# Reading a nanobody interface, edit by edit

The target is PTS lactose transporter subunit IIB from Acidimicrobiia, possibly just one domain of it: MKLIVFACEAGMGSSLMGANQLKKMVKKAKLDCTVIHAPVSQIPDNADVIVTHQSLASTAKAKLPSAAIVPFMMFFGDPAVKGVVDKLKNGQAIESQV

The starting binder is a nanobody, numbered sequentially along its chain: QVQLVESGGGLVQAEGSLRLSCLVSGDTSLDDLIGWYRQAPGKQREFVARIIGEDRIEYADSVRGRFTISKDNSKKTLYLQMGSLQPEDTAVYYCRLLYFGDYWGQGTQVTVSS

Co-folded model of the target and the binder:
């Protein structure tokens, strides 16, 4: 079971919308993974995939180099987020993009 | 305003049991990360148990099999059932919530006598 973290800066309200969309997509696809929203400074050390805004991608990589970092530009509707879900649906590995 | 208030600590003899509670107030969800940490005198704060997402439970090795973490979303309360307590479990126990930010309670003292 994979742990997916939608990572943000603390207090960033628009990131909650993105995180909730990812949670919905995973639930609708009936994927056996856990999705949480967390500040990038507080990412659990057992996270497998970190989905985060491109401005935070290097910070996320430095915080947890073992995780696959998937950056996005738009908090809503970014194809990178759907790409994570599609790879999980197809049993494909998610490779770090930083 | 998010606040976490721990209760249920106290003095208990070795091999005894305690149940800790953490009441979360404010407009929050317990379904990102919520858990227990503890700090013994002269030591660094350490992880005890956590719930990640709705139901992914993780324990520190030192408490696995003796402690049980649970939550009640309707009451916005986190619990820690502590069994087979030993003097080494003596610490201040802290509730921690990740929800947008990182929140900590002020702690509850657990003292286990031999």
């Amino acid at each position: 079971m994979k742990l997916i973290v939608f990572a943000c800066e603390a207090g960033m309200g628009s990131s909650l919308m993105g995180a909730n969309q990812l949670k919905k997509m995973v639930k609708k696809a009936k994927l056996d993974c856990t999705v949480i929203h967390a500040p990038v400074s507080q990412i659990p050390d057992n996270a497998d995939v970190i989905v985060t805004h491109q401005s935070l991608a290097s910070t996320a990589k430095a915080k947890l180099p073992s995780a696959a970092i998937v950056p996005f530009m738009m908090f809503f509707g970014d194809p990178a987020v759907k790409g994570v879900v599609d790879k999980l649906k197809n049993g494909q590995a998610i490779e770090s993009q930083v | 305003q998010v606040q976490l208030v721990e209760s249920g600590g106290g003095l208990v003899q070795a091999e005894g049991s305690l149940r800790l509670s953490c009441l979360v107030s404010g407009d929050t969800s317990l379904d990102d990360l919520i858990g227990w940490y503890r700090q013994a005198p002269g030591k660094q704060r350490e992880f005890v148990a956590r719930i990640i997402g709705e139901d992914r439970i993780e324990y520190a090795d030192s408490v696995r099999g003796r402690f049980t973490i649970s939550k009640d979303n309707s009451k916005k309360t986190l619990y820690l059932q502590m069994g087979s307590l030993q003097p080494e479990d003596t610490a201040v126990y802290y509730c921690r919530l990740l929800y947008f930010g990182d929140y900590w309670g002020q702690g509850t003292q657990v003292t286990v006598s031999s």

All structures and binding effects described here come from computation, not from measurement.

## 1. G53N

The binder's Gly53, in CDR2, only grazes the target's Thr34 and Ile36. Is G53N predicted to make this binder stickier to the target?

No, far less sticky. The mutant has no reliable docked position, so the starting design remains the current lead. Glycine has no side chain, and there may be no room for one this close to the target's strand.

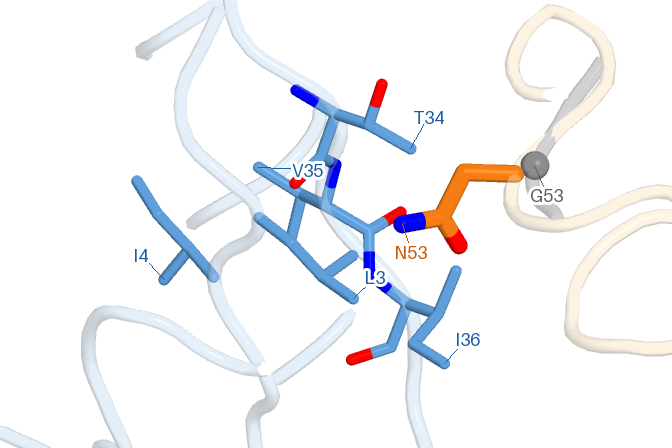
G53N laid onto the earlier design's pose near target Thr34 and Ile36, with the old side chain gray, the new one orange and target residues blue. Dashes in these pictures mark polar contacts in a single prediction; only those that persist from model to model count as bonds in the text.

## 2. R50V

In CDR2, the binder's Arg50 forms a salt bridge with target Asp45 and a hydrogen bond with Asn46. How does R50V alter the way the binder is expected to recognise the target?

Predicted recognition worsens sharply, and no convincing complex emerges. Valine is short and nonpolar, so it probably leaves this polar target loop without a partner.

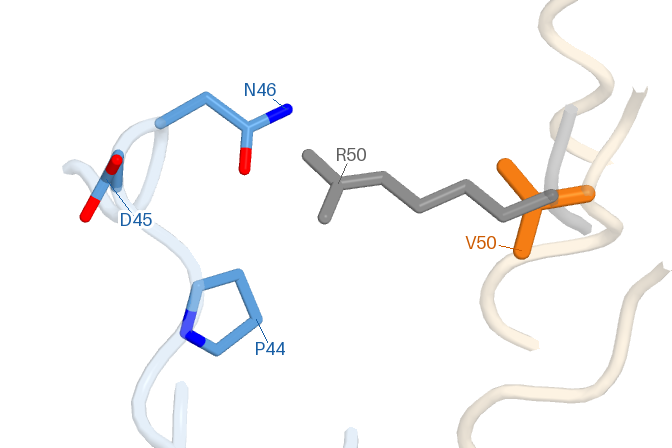
R50V beside target Pro44, Asp45 and Asn46.

## 3. I52R

The binder's Ile52, also in CDR2, rests against target Leu3 and Ile36. Is I52R an upgrade over the current lead for predicted binding?

No, it's a large downgrade, with the binder's placement left uncertain. These two strand residues offer a hydrophobic patch, which likely suits a compact hydrocarbon better than a long, charged side chain.

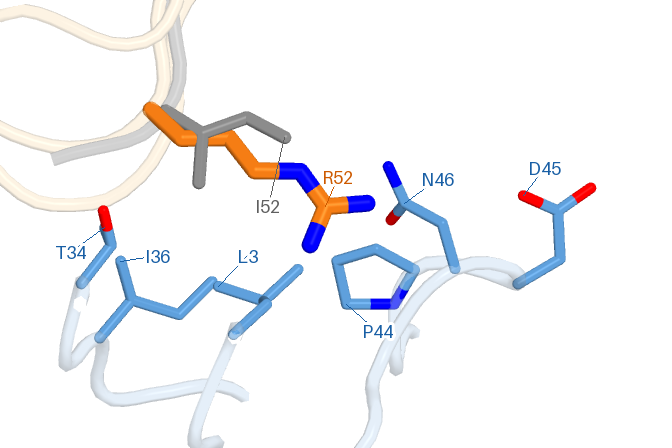
I52R laid onto the earlier design's pose, near target Leu3, Thr34 and Ile36.

## 4. E58D

Glu58 in the binder's CDR2 hydrogen-bonds to target Asn46. Would you keep the E58D mutant or drop it?

Drop it; predicted binding suffers. Asp58 still bonds to Asn46, and binder Leu33 gains a contact with target Pro44, so the contacts alone don't explain the decline. Aspartate is one carbon shorter and may make the same bond with poorer geometry.

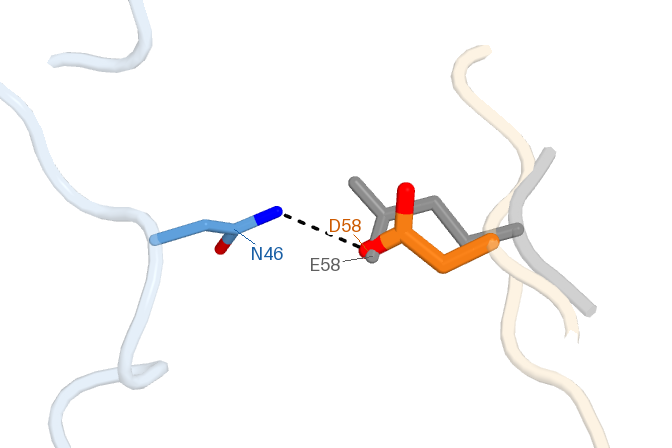
E58D next to target Asn46.

## 5. D32I

The binder's Asp32, in CDR1, forms a salt bridge with target Lys23, lies against Ile36 and His37, and hydrogen-bonds to the His37 backbone. Could you check whether D32I is predicted to give the target a stronger partner than the current lead?

It gives a much weaker one in the prediction, with no dependable binding arrangement. Isoleucine can pack, but its side chain offers neither a charge nor a hydrogen bond, which probably accounts for the loss.

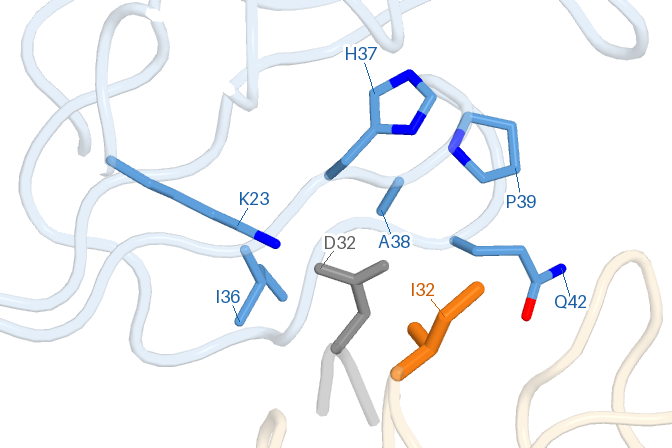
D32I among target Lys23, Ile36 and His37.

## 6. L98K

In CDR3, the binder's Leu98 sits against target Ala38 and Gln42. Does L98K make the modelled binder stickier?

No, it is predicted to be much less sticky, and it finds no clear position on the target. Lysine trades a branched hydrocarbon tip for a charged one, which may be costly to bury where no acidic partner is evident.

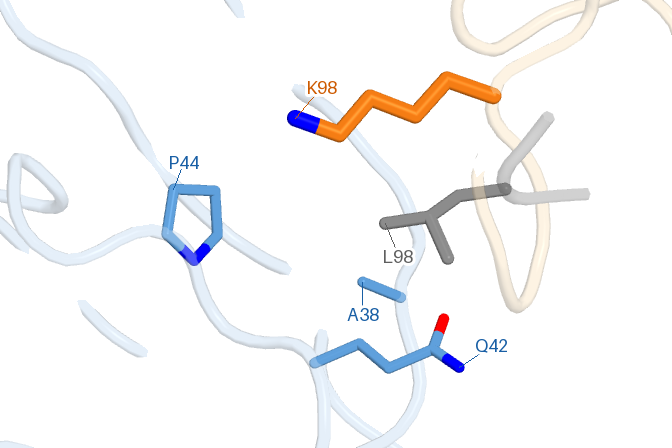
L98K near target Ala38, Gln42 and Pro44.

## 7. D102N

Asp102 in the binder's CDR3 leans on target Gln42. How does D102N alter predicted recognition?

Recognition improves in the model, and this mutant becomes the current lead. Asn102 leans on the same Gln42, so the contacts don't reveal why. One possibility is that a neutral amide of similar size is easier to shield from water than a carboxylate.

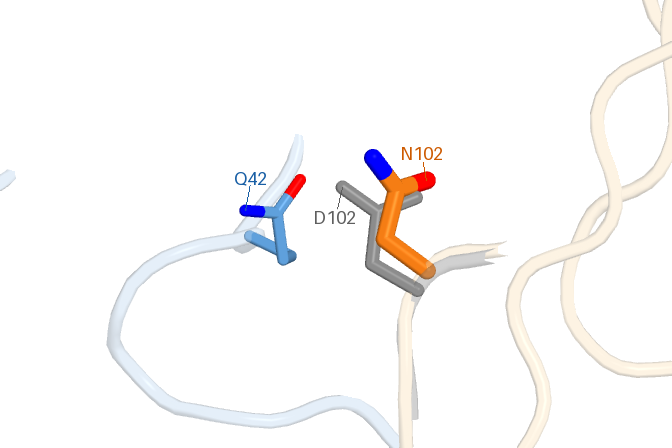
D102N beside target Gln42.

## 8. R56D

In the current lead, Arg56 of the binder's CDR2 lies against target Thr34. Is R56D an upgrade for computed binding?

No, it's a steep downgrade, and the complex can no longer be modelled with confidence. The edit both shortens the side chain and reverses its charge. Either change could be responsible, and this mutant cannot separate them.

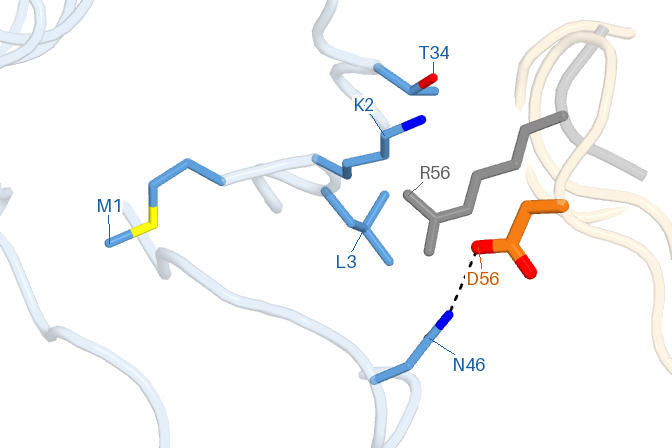
R56D near target Met1, Lys2 and Thr34.

## 9. D32Y

The binder's Asp32 pairs with target Lys23, bonds to the His37 backbone and touches Ile36 and His37. Would you keep the D32Y mutant or drop it?

Drop it; predicted binding suffers badly, and no trustworthy docking remains. Tyrosine can hydrogen-bond, but it is bulky and uncharged. Together with D32I, this suggests that the site depends on a small, negatively charged group.

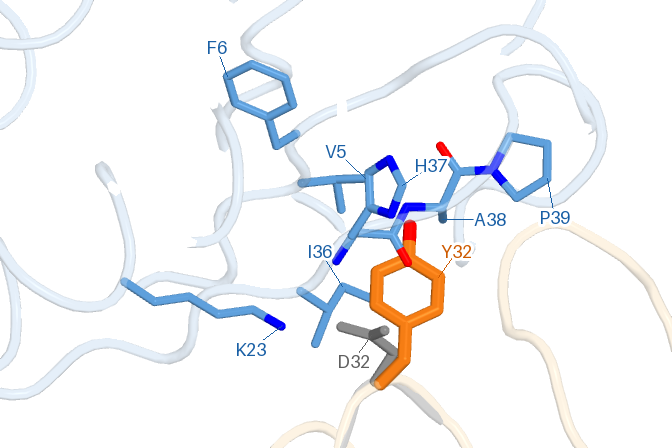
D32Y laid onto the earlier design's pose, near target Lys23, Ile36 and His37.

## 10. R96N

Arg96 in the binder's CDR3 hydrogen-bonds to target Gln42. Would R96N be expected to give the target a stronger partner than the current lead?

No, a far weaker one is predicted. Asn96 makes no lasting contact with the target, and binder Leu98 loses a contact it makes with target Pro39 in the current lead. Asparagine can form hydrogen bonds too, but it is probably too short to reach Gln42.

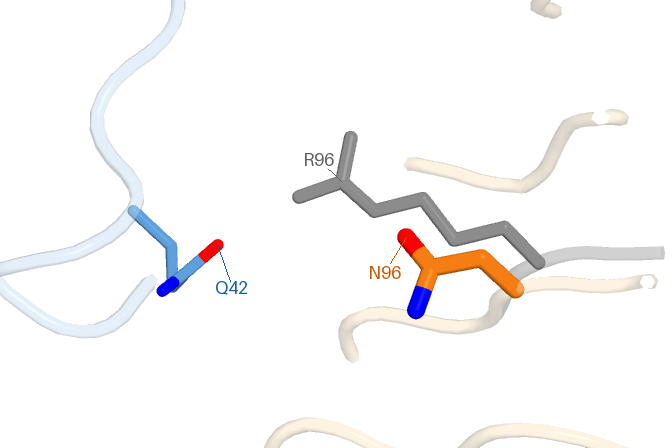
R96N with target Gln42.

## 11. G53H

The binder's Gly53 brushes lightly past target Thr34 and Ile36. Is G53H predicted to make the binder stickier?

No, far less sticky, with no well-defined complex. Histidine fares as poorly as asparagine, which points to a need for glycine itself. Space may be tight, or the loop may rely on backbone angles that glycine adopts most easily.

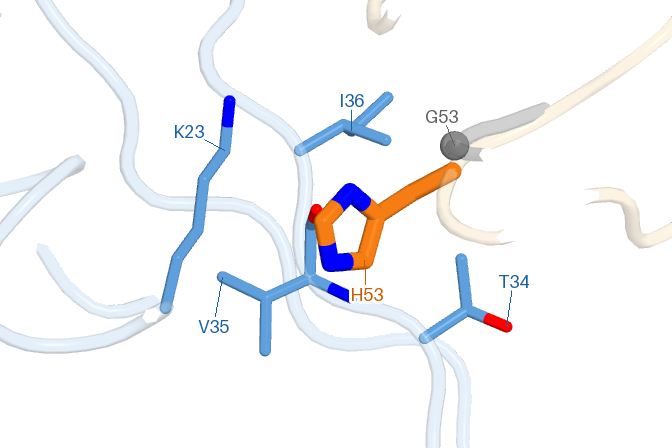
G53H laid onto the earlier design's pose, near target Lys23, Thr34 and Ile36.

## 12. I52N

Ile52 of the binder covers target Leu3 and Ile36. How does I52N alter modelled recognition?

Predicted recognition worsens greatly, and the binder's position becomes doubtful. Asparagine is neutral and fairly close to isoleucine in size, so excess length and charge are not the only hazards here. A polar amide is likely a poor match for two hydrocarbon side chains.

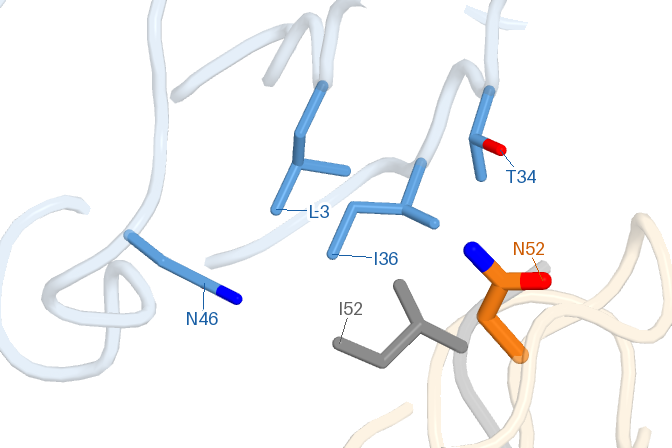
I52N laid onto the earlier design's pose, near target Leu3, Thr34 and Ile36.

## 13. E58Y

The binder's Glu58 reaches target Asn46 with a hydrogen bond. Is E58Y an upgrade over the current lead for predicted binding?

No, it's a major downgrade that leaves no credible docked arrangement. A rigid ring probably cannot place its hydroxyl where the flexible glutamate places its carboxylate. The milder loss with aspartate suggests that both the acidic group and its reach matter.

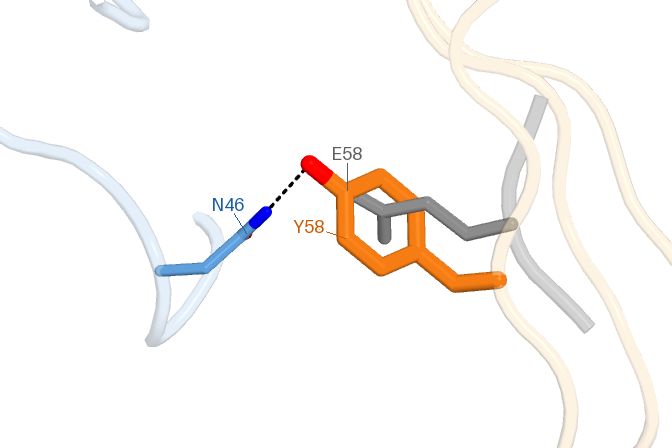
E58Y next to target Asn46.

## 14. L98I

In the current lead, binder Leu98 rests on target Pro39 and Gln42. Would you keep the L98I mutant or drop it?

Either way; predicted binding hardly shifts, so the current lead keeps its leucine. Ile98 lies against Ala38 and Gln42. Elsewhere, binder Leu33 meets target Pro44, and binder Arg50 regains its starting bonds to Asp45 and Asn46, yet these extras bring no clear benefit. A branched hydrocarbon of this size seems to serve in either shape.

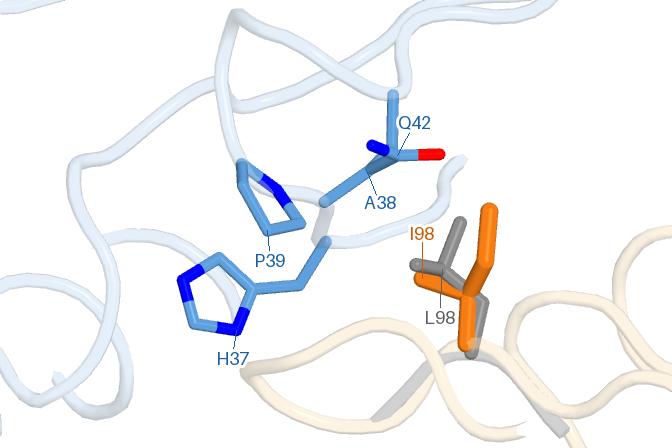
L98I near target Ala38, Pro39 and Gln42.

## 15. F100V

Phe100 in the binder's CDR3 spreads across target Gly13, Leu16 and His37 in the current lead. Could you check whether F100V is predicted to give the target a stronger partner?

Yes, the prediction is a stronger partner, and this mutant, carrying D102N/F100V, becomes the current lead. Val100 keeps only the contact with Leu16, while neighbouring binder Tyr99 now meets Leu16 as well. The smaller hydrophobic side chain may let the loop settle more comfortably against the target's helix.

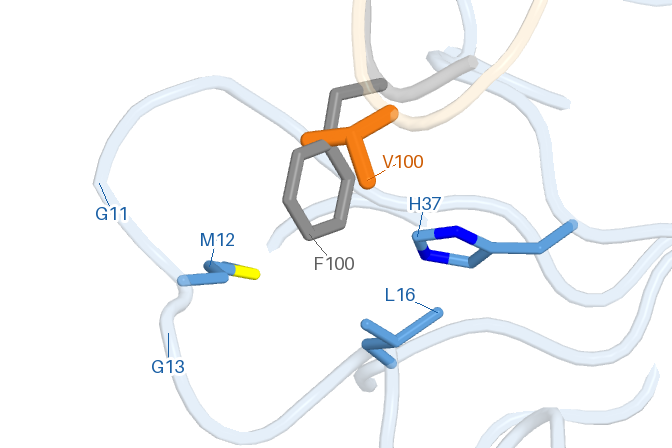
F100V near target Gly13, Leu16 and His37.

## 16. T28V

The binder's Thr28, in CDR1, has no persistent contact with the target. Is T28V expected to make the binder stickier?

No, it is predicted to be about equally sticky, and the edit is not carried forward. Val28 makes no regular contact either. Swapping a hydroxyl for a methyl away from the interface probably gives the target nothing to respond to.

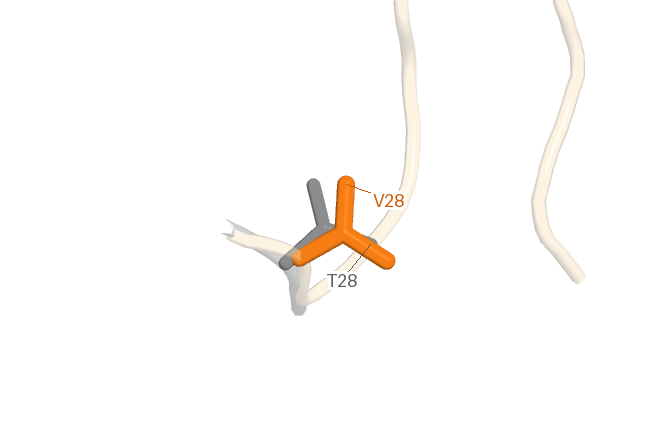
T28V, with no target residue close enough to be drawn.

## 17. I52F

Binder Ile52 nestles against target Leu3 and Ile36. How does I52F alter predicted recognition?

Recognition worsens severely in the model, which cannot place the binder reliably. Phenylalanine is hydrophobic, so that property alone is evidently not enough. Taken with arginine and asparagine, it suggests that the patch needs a side chain that is both nonpolar and compact.

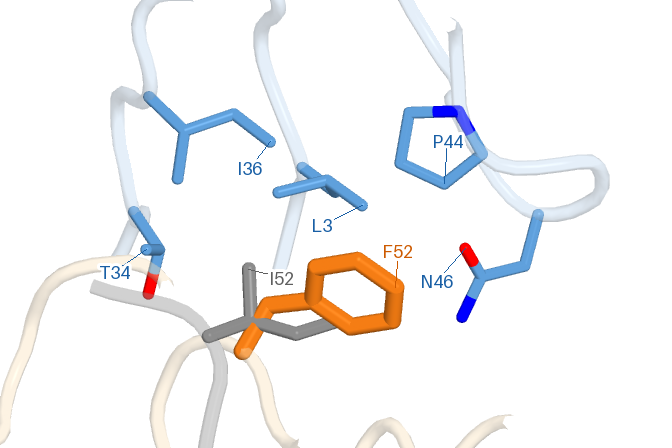
I52F near target Leu3, Thr34 and Ile36.

## 18. L98P

The binder's Leu98 now touches target Ala38, Pro39 and Gln42. Is L98P an upgrade over the current lead for computed binding?

No, it's a large downgrade. Pro98 touches only Ala38, and the surrounding contacts shift. Binder Arg96 rests on target Gln42 without its hydrogen bond, binder Asn102 leaves Gln42, and binder Tyr99 trades Leu16 for a hydrogen bond to His37. A salt bridge from binder Arg50 to Asp45 does not make up the difference. Proline's short reach and constrained backbone likely disturb the fit of CDR3.

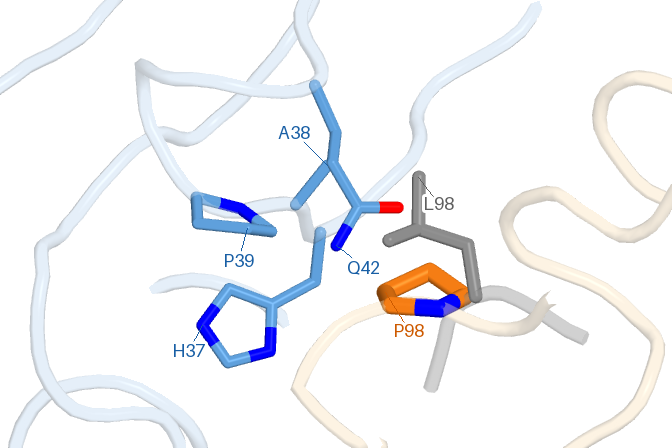
L98P near target Ala38, Pro39 and Gln42.

## 19. G101R

Gly101 in the binder's CDR3 makes no sustained contact with the target. Would you keep the G101R mutant or drop it?

Keep it; predicted binding improves, and this mutant becomes the current lead. Arg101 only skims target Pro39, which is too little to explain the gain. Replacing glycine might steady the loop, or the added positive charge might help, but both ideas are conjecture.

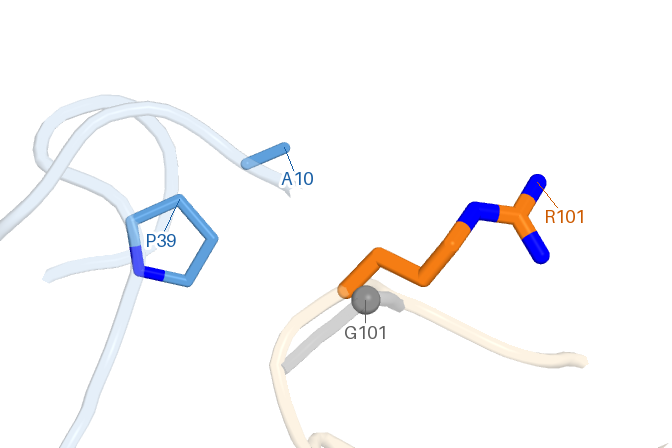
G101R near target Ala10 and Pro39.

## What this target wants from a binder

The best design overall carries F100V/G101R/D102N, all in CDR3. Its interface is modelled with confidence, and it is predicted to bind far better than the starting design.

Its sequence is: QVQLVESGGGLVQAEGSLRLSCLVSGDTSLDDLIGWYRQAPGKQREFVARIIGEDRIEYADSVRGRFTISKDNSKKTLYLQMGSLQPEDTAVYYCRLLYVRNYWGQGTQVTVSS

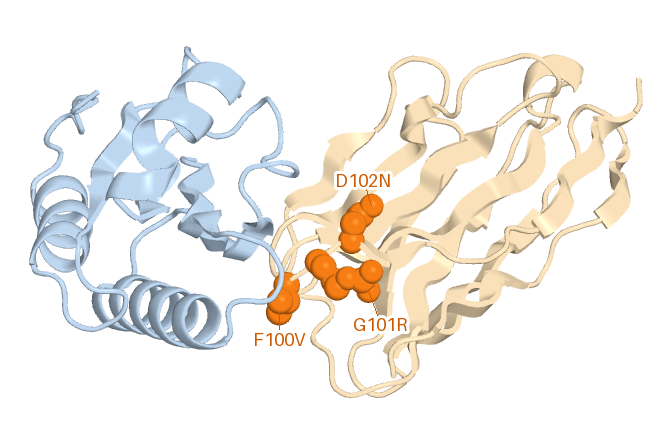
The whole final complex, with the target pale blue, the binder pale orange and the side chains that differ from the start as orange spheres.

In CDR1 and CDR2, the predictions favor the starting chemistry. Binder position 32 wants a small acid to pair with target Lys23 and the His37 backbone. Position 52 wants a compact hydrocarbon against Leu3 and Ile36, with glycine beside it at 53. Glutamate does best at 58, bonding to Asn46. Arginine is preferred at 56, where it bonds to the target's Met1 backbone in the final model. Arg50 also looks worth keeping, although its bonds to Asp45 and Asn46 come and go and are not among the final design's steady contacts.

In CDR3, the predictions favor surrounding target Gln42 with a long hydrogen-bond donor at 96, leucine or isoleucine at 98 and a neutral amide at 102. They prefer a small hydrophobic residue at 100, where valine meets target Gly11 and Leu16 in the final model and shares Leu16 with binder Tyr99. Arginine at 101 is favored over glycine for reasons that remain unclear.

The predictions argue against removing the acid at 32, putting polar or bulky groups at 52, adding a side chain at 53, replacing Glu58 with a shorter or aromatic residue, swapping the arginines at 50, 56 and 96 for short residues, or placing lysine or proline at 98. They also caution against judging by contacts alone, since Val100 touches less of the target than phenylalanine does and still gives better predicted binding.